# Fitting a minibinder to a carboxymuconolactone decarboxylase-like protein

How does a small protein cover a patch of oily side chains while also satisfying the charges and hydrogen-bonding groups around it? That is the problem posed by this site on a carboxymuconolactone decarboxylase-like domain-containing protein from Actinomycetota.

The target sequence: MQSERYQAGAAKFEEVYPRKASEEPEEFERMAMENLFSDYWSREGLSTRDRRLLILGIVAAQGNDAILKLQFSAGIAKGDLNESDLTEIPIFVSQYAGFPLSVVANTAARKVRDGLSD

The starting binder, 91 residues long: SREALERIRENAGDGSLSAEEFREIEREADTPLEREAASLAAQLAEGGPELQRLAVEILARAVANPELWQDAIDELAIYLDMFMFFRNYRR

Every structure and outcome here is a computer prediction, and none has been tested by experiment. Each trial makes one or two swaps in the current lead, meaning the best design so far, and is judged against it. All swaps are in the binder, and target residues are identified as such.

## Along the contact helices

Binder M84, on helix 5, only grazes target Q62 and I67. Can M84H be regarded as beneficial for engaging the target?

No, it is predicted to be inconsequential, and the starting design stays. Histidine brushes the same residues just as lightly, which suggests that this position contributes little with either side chain.

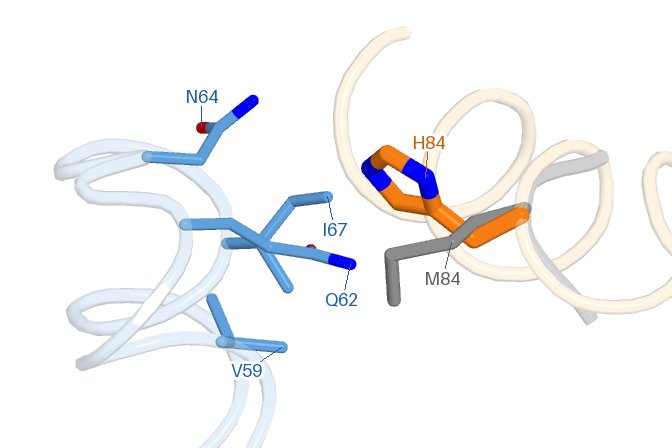
M84H beside target V59, Q62, N64 and I67, with the old side chain in gray, the new one in orange and target residues in blue. Here and below, any dashes link polar atoms that lie close in one sampled model; the text follows the consensus of the predictions, so the two can differ.

Binder D74 just reaches target R19, while binder M82 rests against target F28, A32 and F37. Which direction does binding move with D74I+M82S?

Downward, in the prediction, so neither swap is kept. The binder can no longer be placed reliably on the target. Serine is probably too small and polar to replace methionine among those nonpolar neighbors, though the two swaps cannot be separated.

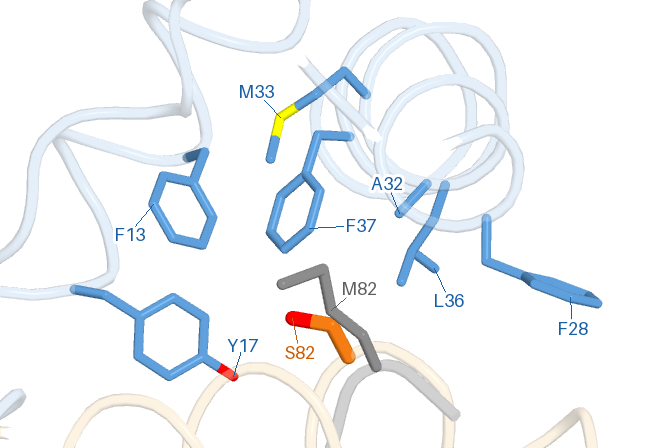
M82S amid target residues including F28, A32, L36 and F37.

Binder L54, on helix 4, has no lasting contact with the target, and binder F86, on helix 5, lies against target F28 and M31. How would binding shift if the binder took on L54I+F86L?

It is predicted to strengthen, and this variant becomes the current lead. Binder L86 keeps the old partners and adds target A32, while binder I54 skims target E26 and E29. Elsewhere, binder E50 settles against target E27 and F28, and binder D71 forms a salt bridge with target R19. The helices may seat more closely, but neither swap can claim the gain alone.

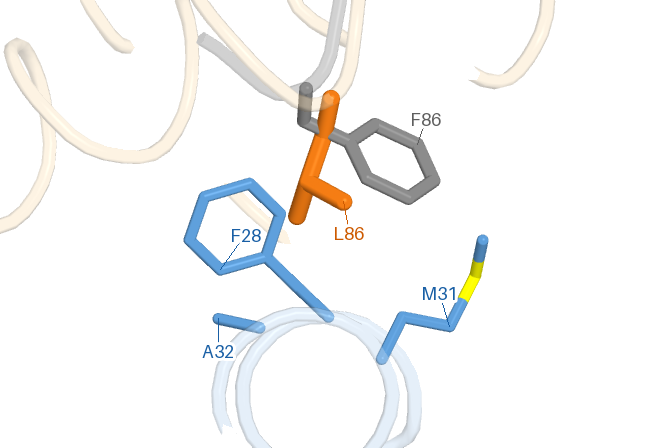
F86L next to target F28, M31 and A32.

Binder L51 leans on the ring of target F28. Does L51Y make the binder hold the target better?

No, modelled binding is worse, and leucine stays. Tyrosine still meets target F28, but binder M82 loses its packing there, and binder E50 loses its hydrogen bond to that residue's backbone. The larger side chain probably crowds a shared contact.

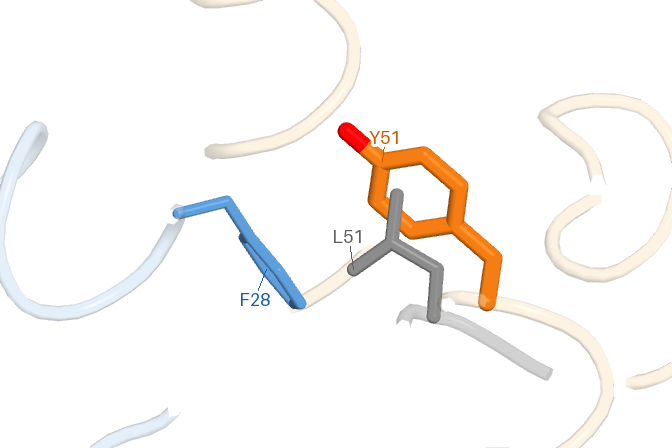
L51Y beside target F28.

Binder E75 lightly touches target R19. Binder Y79 lies against target F28 and E29 and hydrogen-bonds to the latter. What does E75W+Y79G do to affinity?

It reduces predicted affinity, so the pair is dropped. Tryptophan finds packing on target F13 and R19, but glycine hardly reaches target F28, and binder M82 and L86 each lose some contact. Removing the tyrosine, and putting flexible glycine in a helix, plausibly costs more than the tryptophan returns.

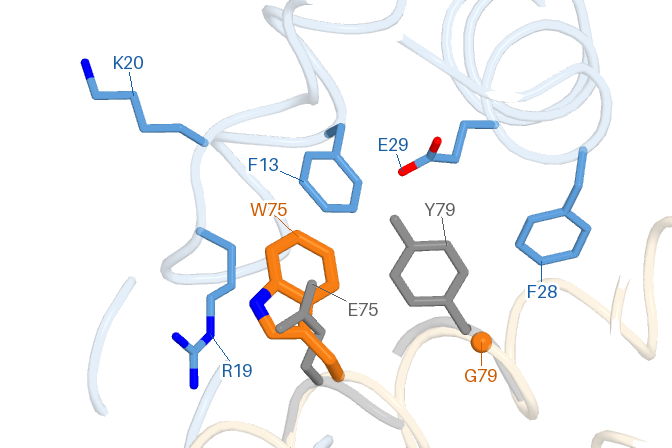
E75W+Y79G with target F13, R19, K20, F28 and E29.

Binder D71 pairs with target R19, and binder I78 nestles among target F13, Y17, R19 and L70. Is it true that D71I+I78K would impair recognition?

True, predicted recognition is severely impaired, and the current lead stands. No dependable bound arrangement emerges. Lysine would bring a positive charge into a largely oily pocket beside an arginine, a likely cause, although removing the aspartate may add to the damage.

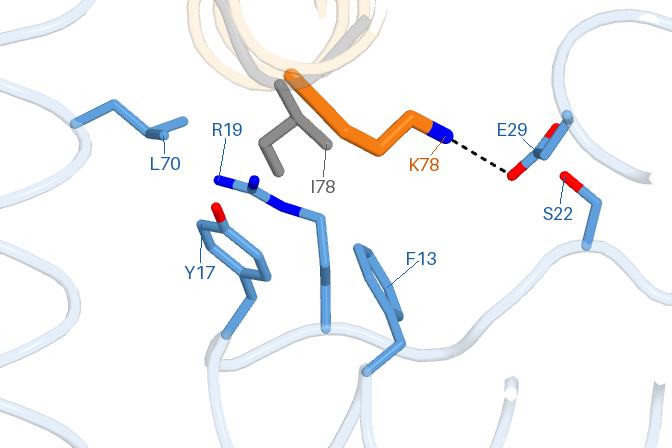
I78K among target residues including F13, Y17, R19 and L70.

Binder L80 grazes target I67, while binder F85 sits against target N35, L36 and Y40. Can L80Y+F85Y be considered beneficial for engagement?

No, it is computed to be detrimental and is set aside. Binder Y80 makes fuller contact with target I67, but binder Y85 retains only target L36, and binder A77 parts from target A66. The added bulk may shift helix 5, with either tyrosine possibly responsible.

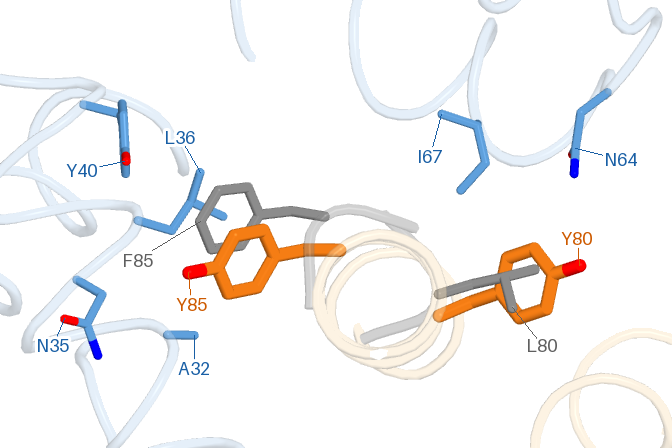
L80Y+F85Y with target residues including N35, L36, Y40 and I67.

Binder Y79 covers target F28 and E29. In the loop beyond helix 5, binder Y89 touches target M31 and hydrogen-bonds to target N35. Which way does binding move with Y79G+Y89R?

Downward, as modelled, so both tyrosines stay. Glycine only brushes target F28, and arginine only brushes target N35. Both variants containing Y79G fare worse, which points toward that swap without isolating it.

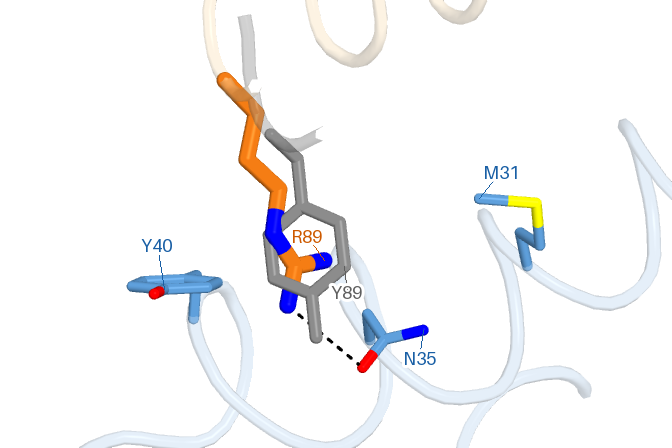
Y89R near target M31, N35 and Y40.

## The charged rim and polar contacts

Binder E50 lies along target E26, E27 and F28, hydrogen-bonding to the backbone of the last two despite the nearby negative charge. Binder E75 skims target R19. How would binding shift with E50A+E75K?

It is expected to weaken sharply, and neither swap is kept. Alanine makes no steady contact, lysine puts a positive charge near target R19, and binder I78 slips off target Y17. Lost backbone hydrogen bonds and new repulsion probably both contribute.

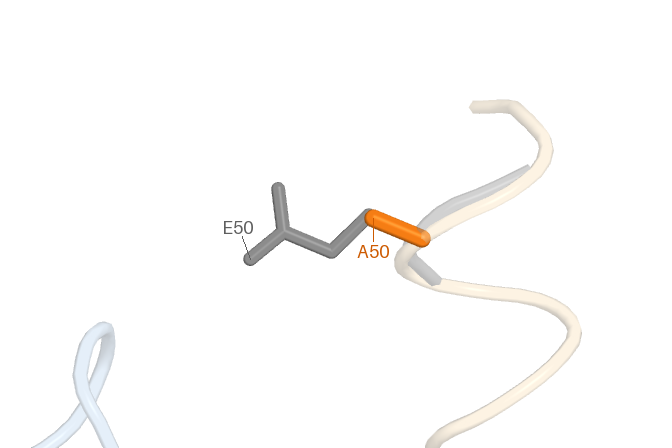
E50A, with the old binder laid onto the new pose and no target residue close enough to draw.

Near binder E50 and its backbone hydrogen bonds, binder R53 forms a salt bridge with target E26. Does E50R+R53K make the binder stick better?

No, predicted binding falls, and the current lead is unchanged. Binder R50 only grazes target E27 and F28, and binder K53 finds no stable partner. Arginine might seem suited to this acidic stretch, but its side chain cannot accept hydrogen bonds from backbone amides as glutamate can, which may explain the loss.

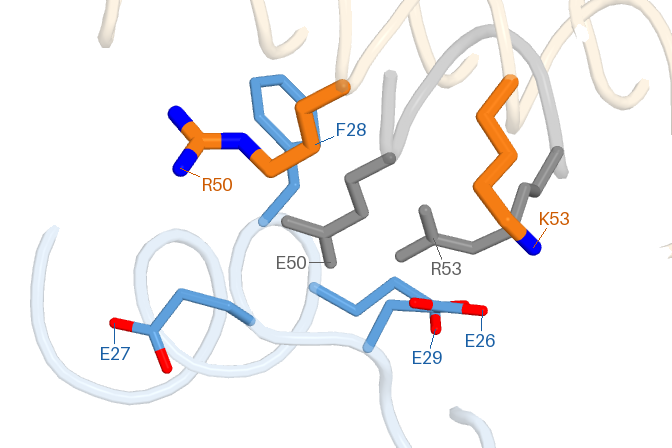
E50R+R53K beside target E26, E27, F28 and E29.

Taking that salt bridge between binder R53 and target E26 on its own, what does R53N do to affinity?

It leaves computed affinity about where it is, and arginine stays. Asparagine scarcely reaches target E26, so the bridge appears dispensable, as ion pairs exposed to water often are. This also suggests that E50R is the costlier half of the previous trial.

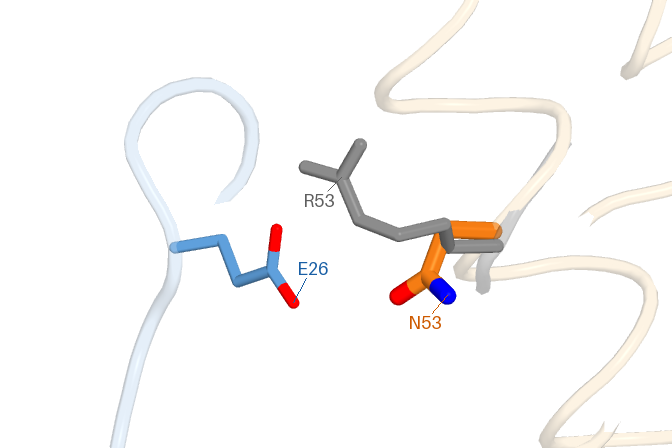
R53N next to target E26.

Binder D74 makes only glancing contact with target R19 and L70. D74E would impair recognition of the target: true?

Not true; recognition is predicted to improve, and D74E joins the current lead. Binder E74 forms a salt bridge with target R19, while binder D71 gives up its own. Glutamate's extra methylene probably carries the same charge to a better spot for meeting the arginine.

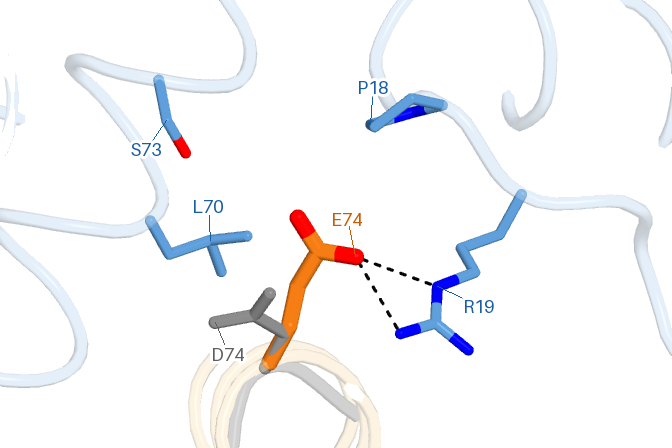
D74E with target P18, R19, L70 and S73.

Binder E36, on helix 3, pairs with target K69 close to the like charge of target D65. Binder D81 hydrogen-bonds to target Y17 and Q71 and touches target I67. Can E36D+D81K be regarded as helpful for engagement?

No, it is predicted to be highly detrimental and is discarded. The variant has no trustworthy placement on the target. A long, positive lysine is unlikely to reproduce the hydrogen bonds of a compact aspartate, and the shortened acid at binder position 36 may also fall short of its partner.

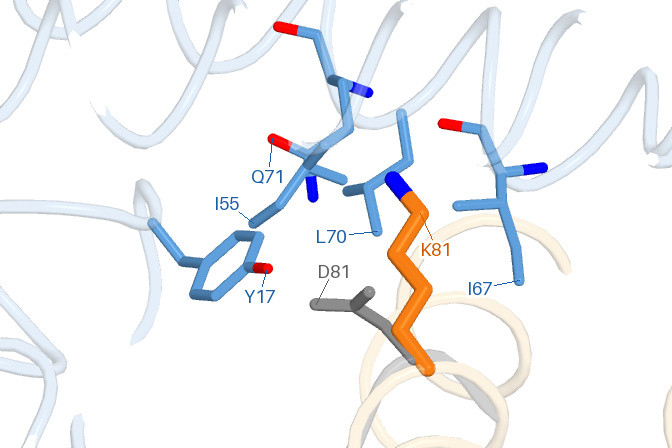
D81K, with the variant laid onto the earlier design's pose, near target Y17, I55, I67, L70 and Q71.

## The nonpolar face and adjoining loop

Binder A77 fits against target A66 and L70. In which direction does binding move with A77L?

Downward, by prediction, so alanine is retained. Leucine touches the same residues, but binder E36 loses its bridge to target K69, and binder L40 leaves target A66. The larger side chain seems to act as a wedge that holds helix 3 away.

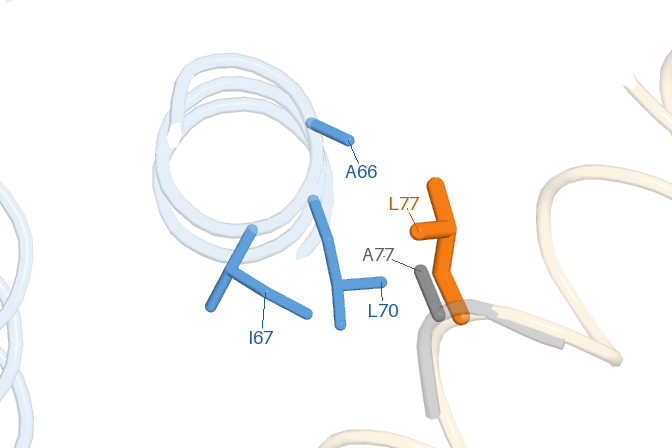
A77L beside target A66, I67 and L70.

Binder F85 now rests on target L36 and Y40, and binder L86 on target F28, M31 and A32. How would binding shift if the binder took on F85W+L86F?

It is expected to stay about level, and the pair is not adopted. Tryptophan spreads over target M31, A32, N35 and L36 but leaves target Y40. Binder M82 and the restored F86 both miss target A32. The gains and losses may simply cancel.

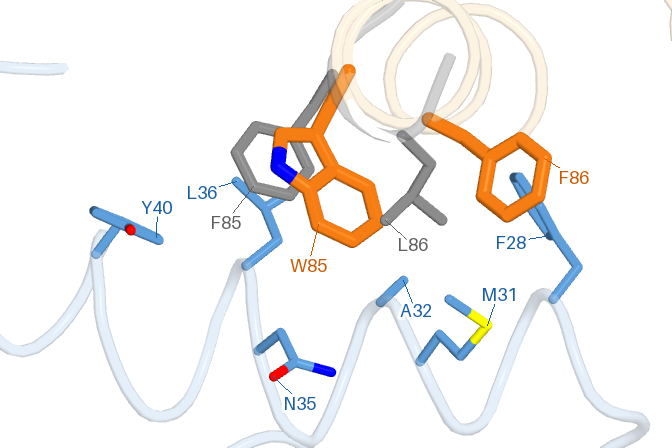
F85W+L86F with target F28, M31, A32, N35, L36 and Y40.

Binder A12 sits in a loop without steady target contact, while binder Y89 meets target M31 and hydrogen-bonds to target N35. What does A12V+Y89W do to affinity?

Predicted affinity is essentially left alone, as is the current lead. Valine makes no lasting contact either, and tryptophan moves over to target Y40. The tyrosine's hydrogen bond therefore looks replaceable, at least by packing from another ring.

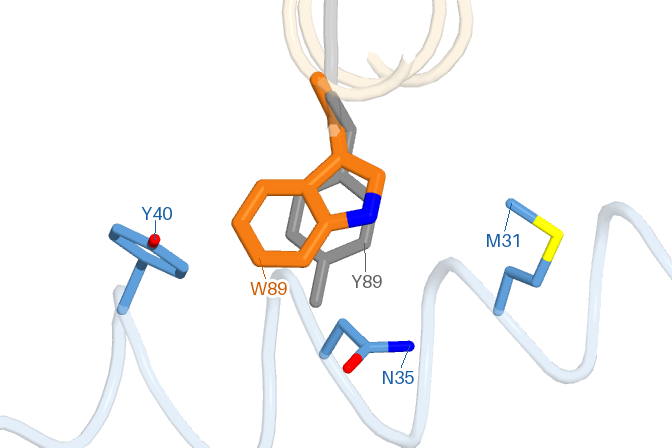
Y89W near target M31, N35 and Y40.

Binder F22, on helix 2, has no regular contact with the target, and binder F83 presses on target F28. Does F22L+F83L make for better binding?

Yes, modelled binding goes up, and both swaps enter the current lead. Binder L22 remains off the interface, binder L83 still meets target F28, and a salt bridge from binder E75 to target R19 disappears. These contacts do not explain the gain, and either swap could be behind it.

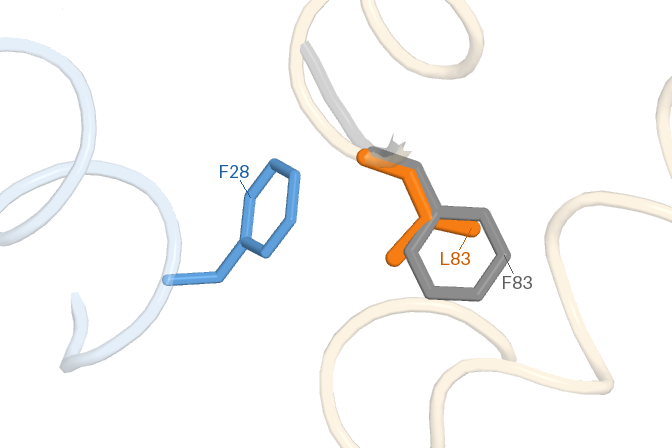
F83L beside target F28.

Binder L86, within helix 5, is tucked against target F28, M31 and A32. Is it true that L86P would impair recognition?

True, and the predicted loss is large, so leucine stays. Proline holds no steady contact, binder M82 loses target L36, and binder Y89 lets go of target N35. Lacking the backbone hydrogen that a helix uses for bonding, proline probably distorts this stretch as well as removing leucine's packing.

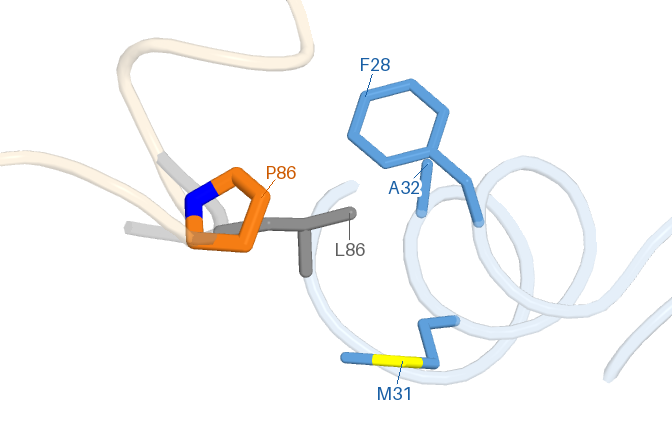
L86P with target F28, M31 and A32.

## The interface as a whole

The best design overall carries F22L+L54I+D74E+F83L+F86L. It is predicted to bind far better than the starting design, and its interface is modelled with confidence.

Its sequence: SREALERIRENAGDGSLSAEELREIEREADTPLEREAASLAAQLAEGGPELQRIAVEILARAVANPELWQDAIEELAIYLDMLMFLRNYRR

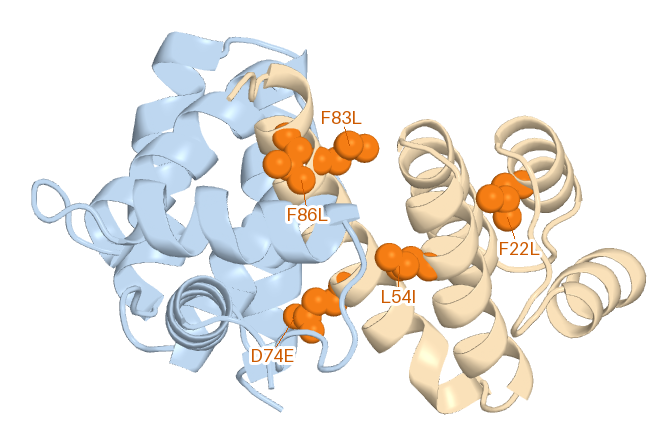
The whole final complex, with the target in pale blue, the binder in pale orange and the side chains that differ from the start as orange spheres.

What does this target want from a binder?

The predictions favor a closely fitted nonpolar face on an unbroken helix 5. Binder I78 fills the space by target F13, Y17 and L70, and binder M82 covers target F28, A32, L36 and F37. Leucines at binder positions 51, 83 and 86 gather around target F28, with aromatic rings at binder positions 79 and 85 and a small alanine at 77.

Around that face, they favor well-placed acids: binder E50 for the backbone of target E27 and F28, binder E74 for target R19, and binder D81 for target Y17 and Q71. Binder positions 53, 84 and 89 each tolerate at least one alternative. The evidence for a preference is most direct at binder positions 51, 74, 77 and 86, where single swaps change the outcome; the other preferences rest on paired swaps and modelled contacts.

The predictions disfavor extra bulk at binder positions 51 and 77 and proline at 86. With less certainty about the individual swaps, they also argue against glycine at binder position 79, serine at 82, losing the acid at 50, and lysine at 75, 78 or 81.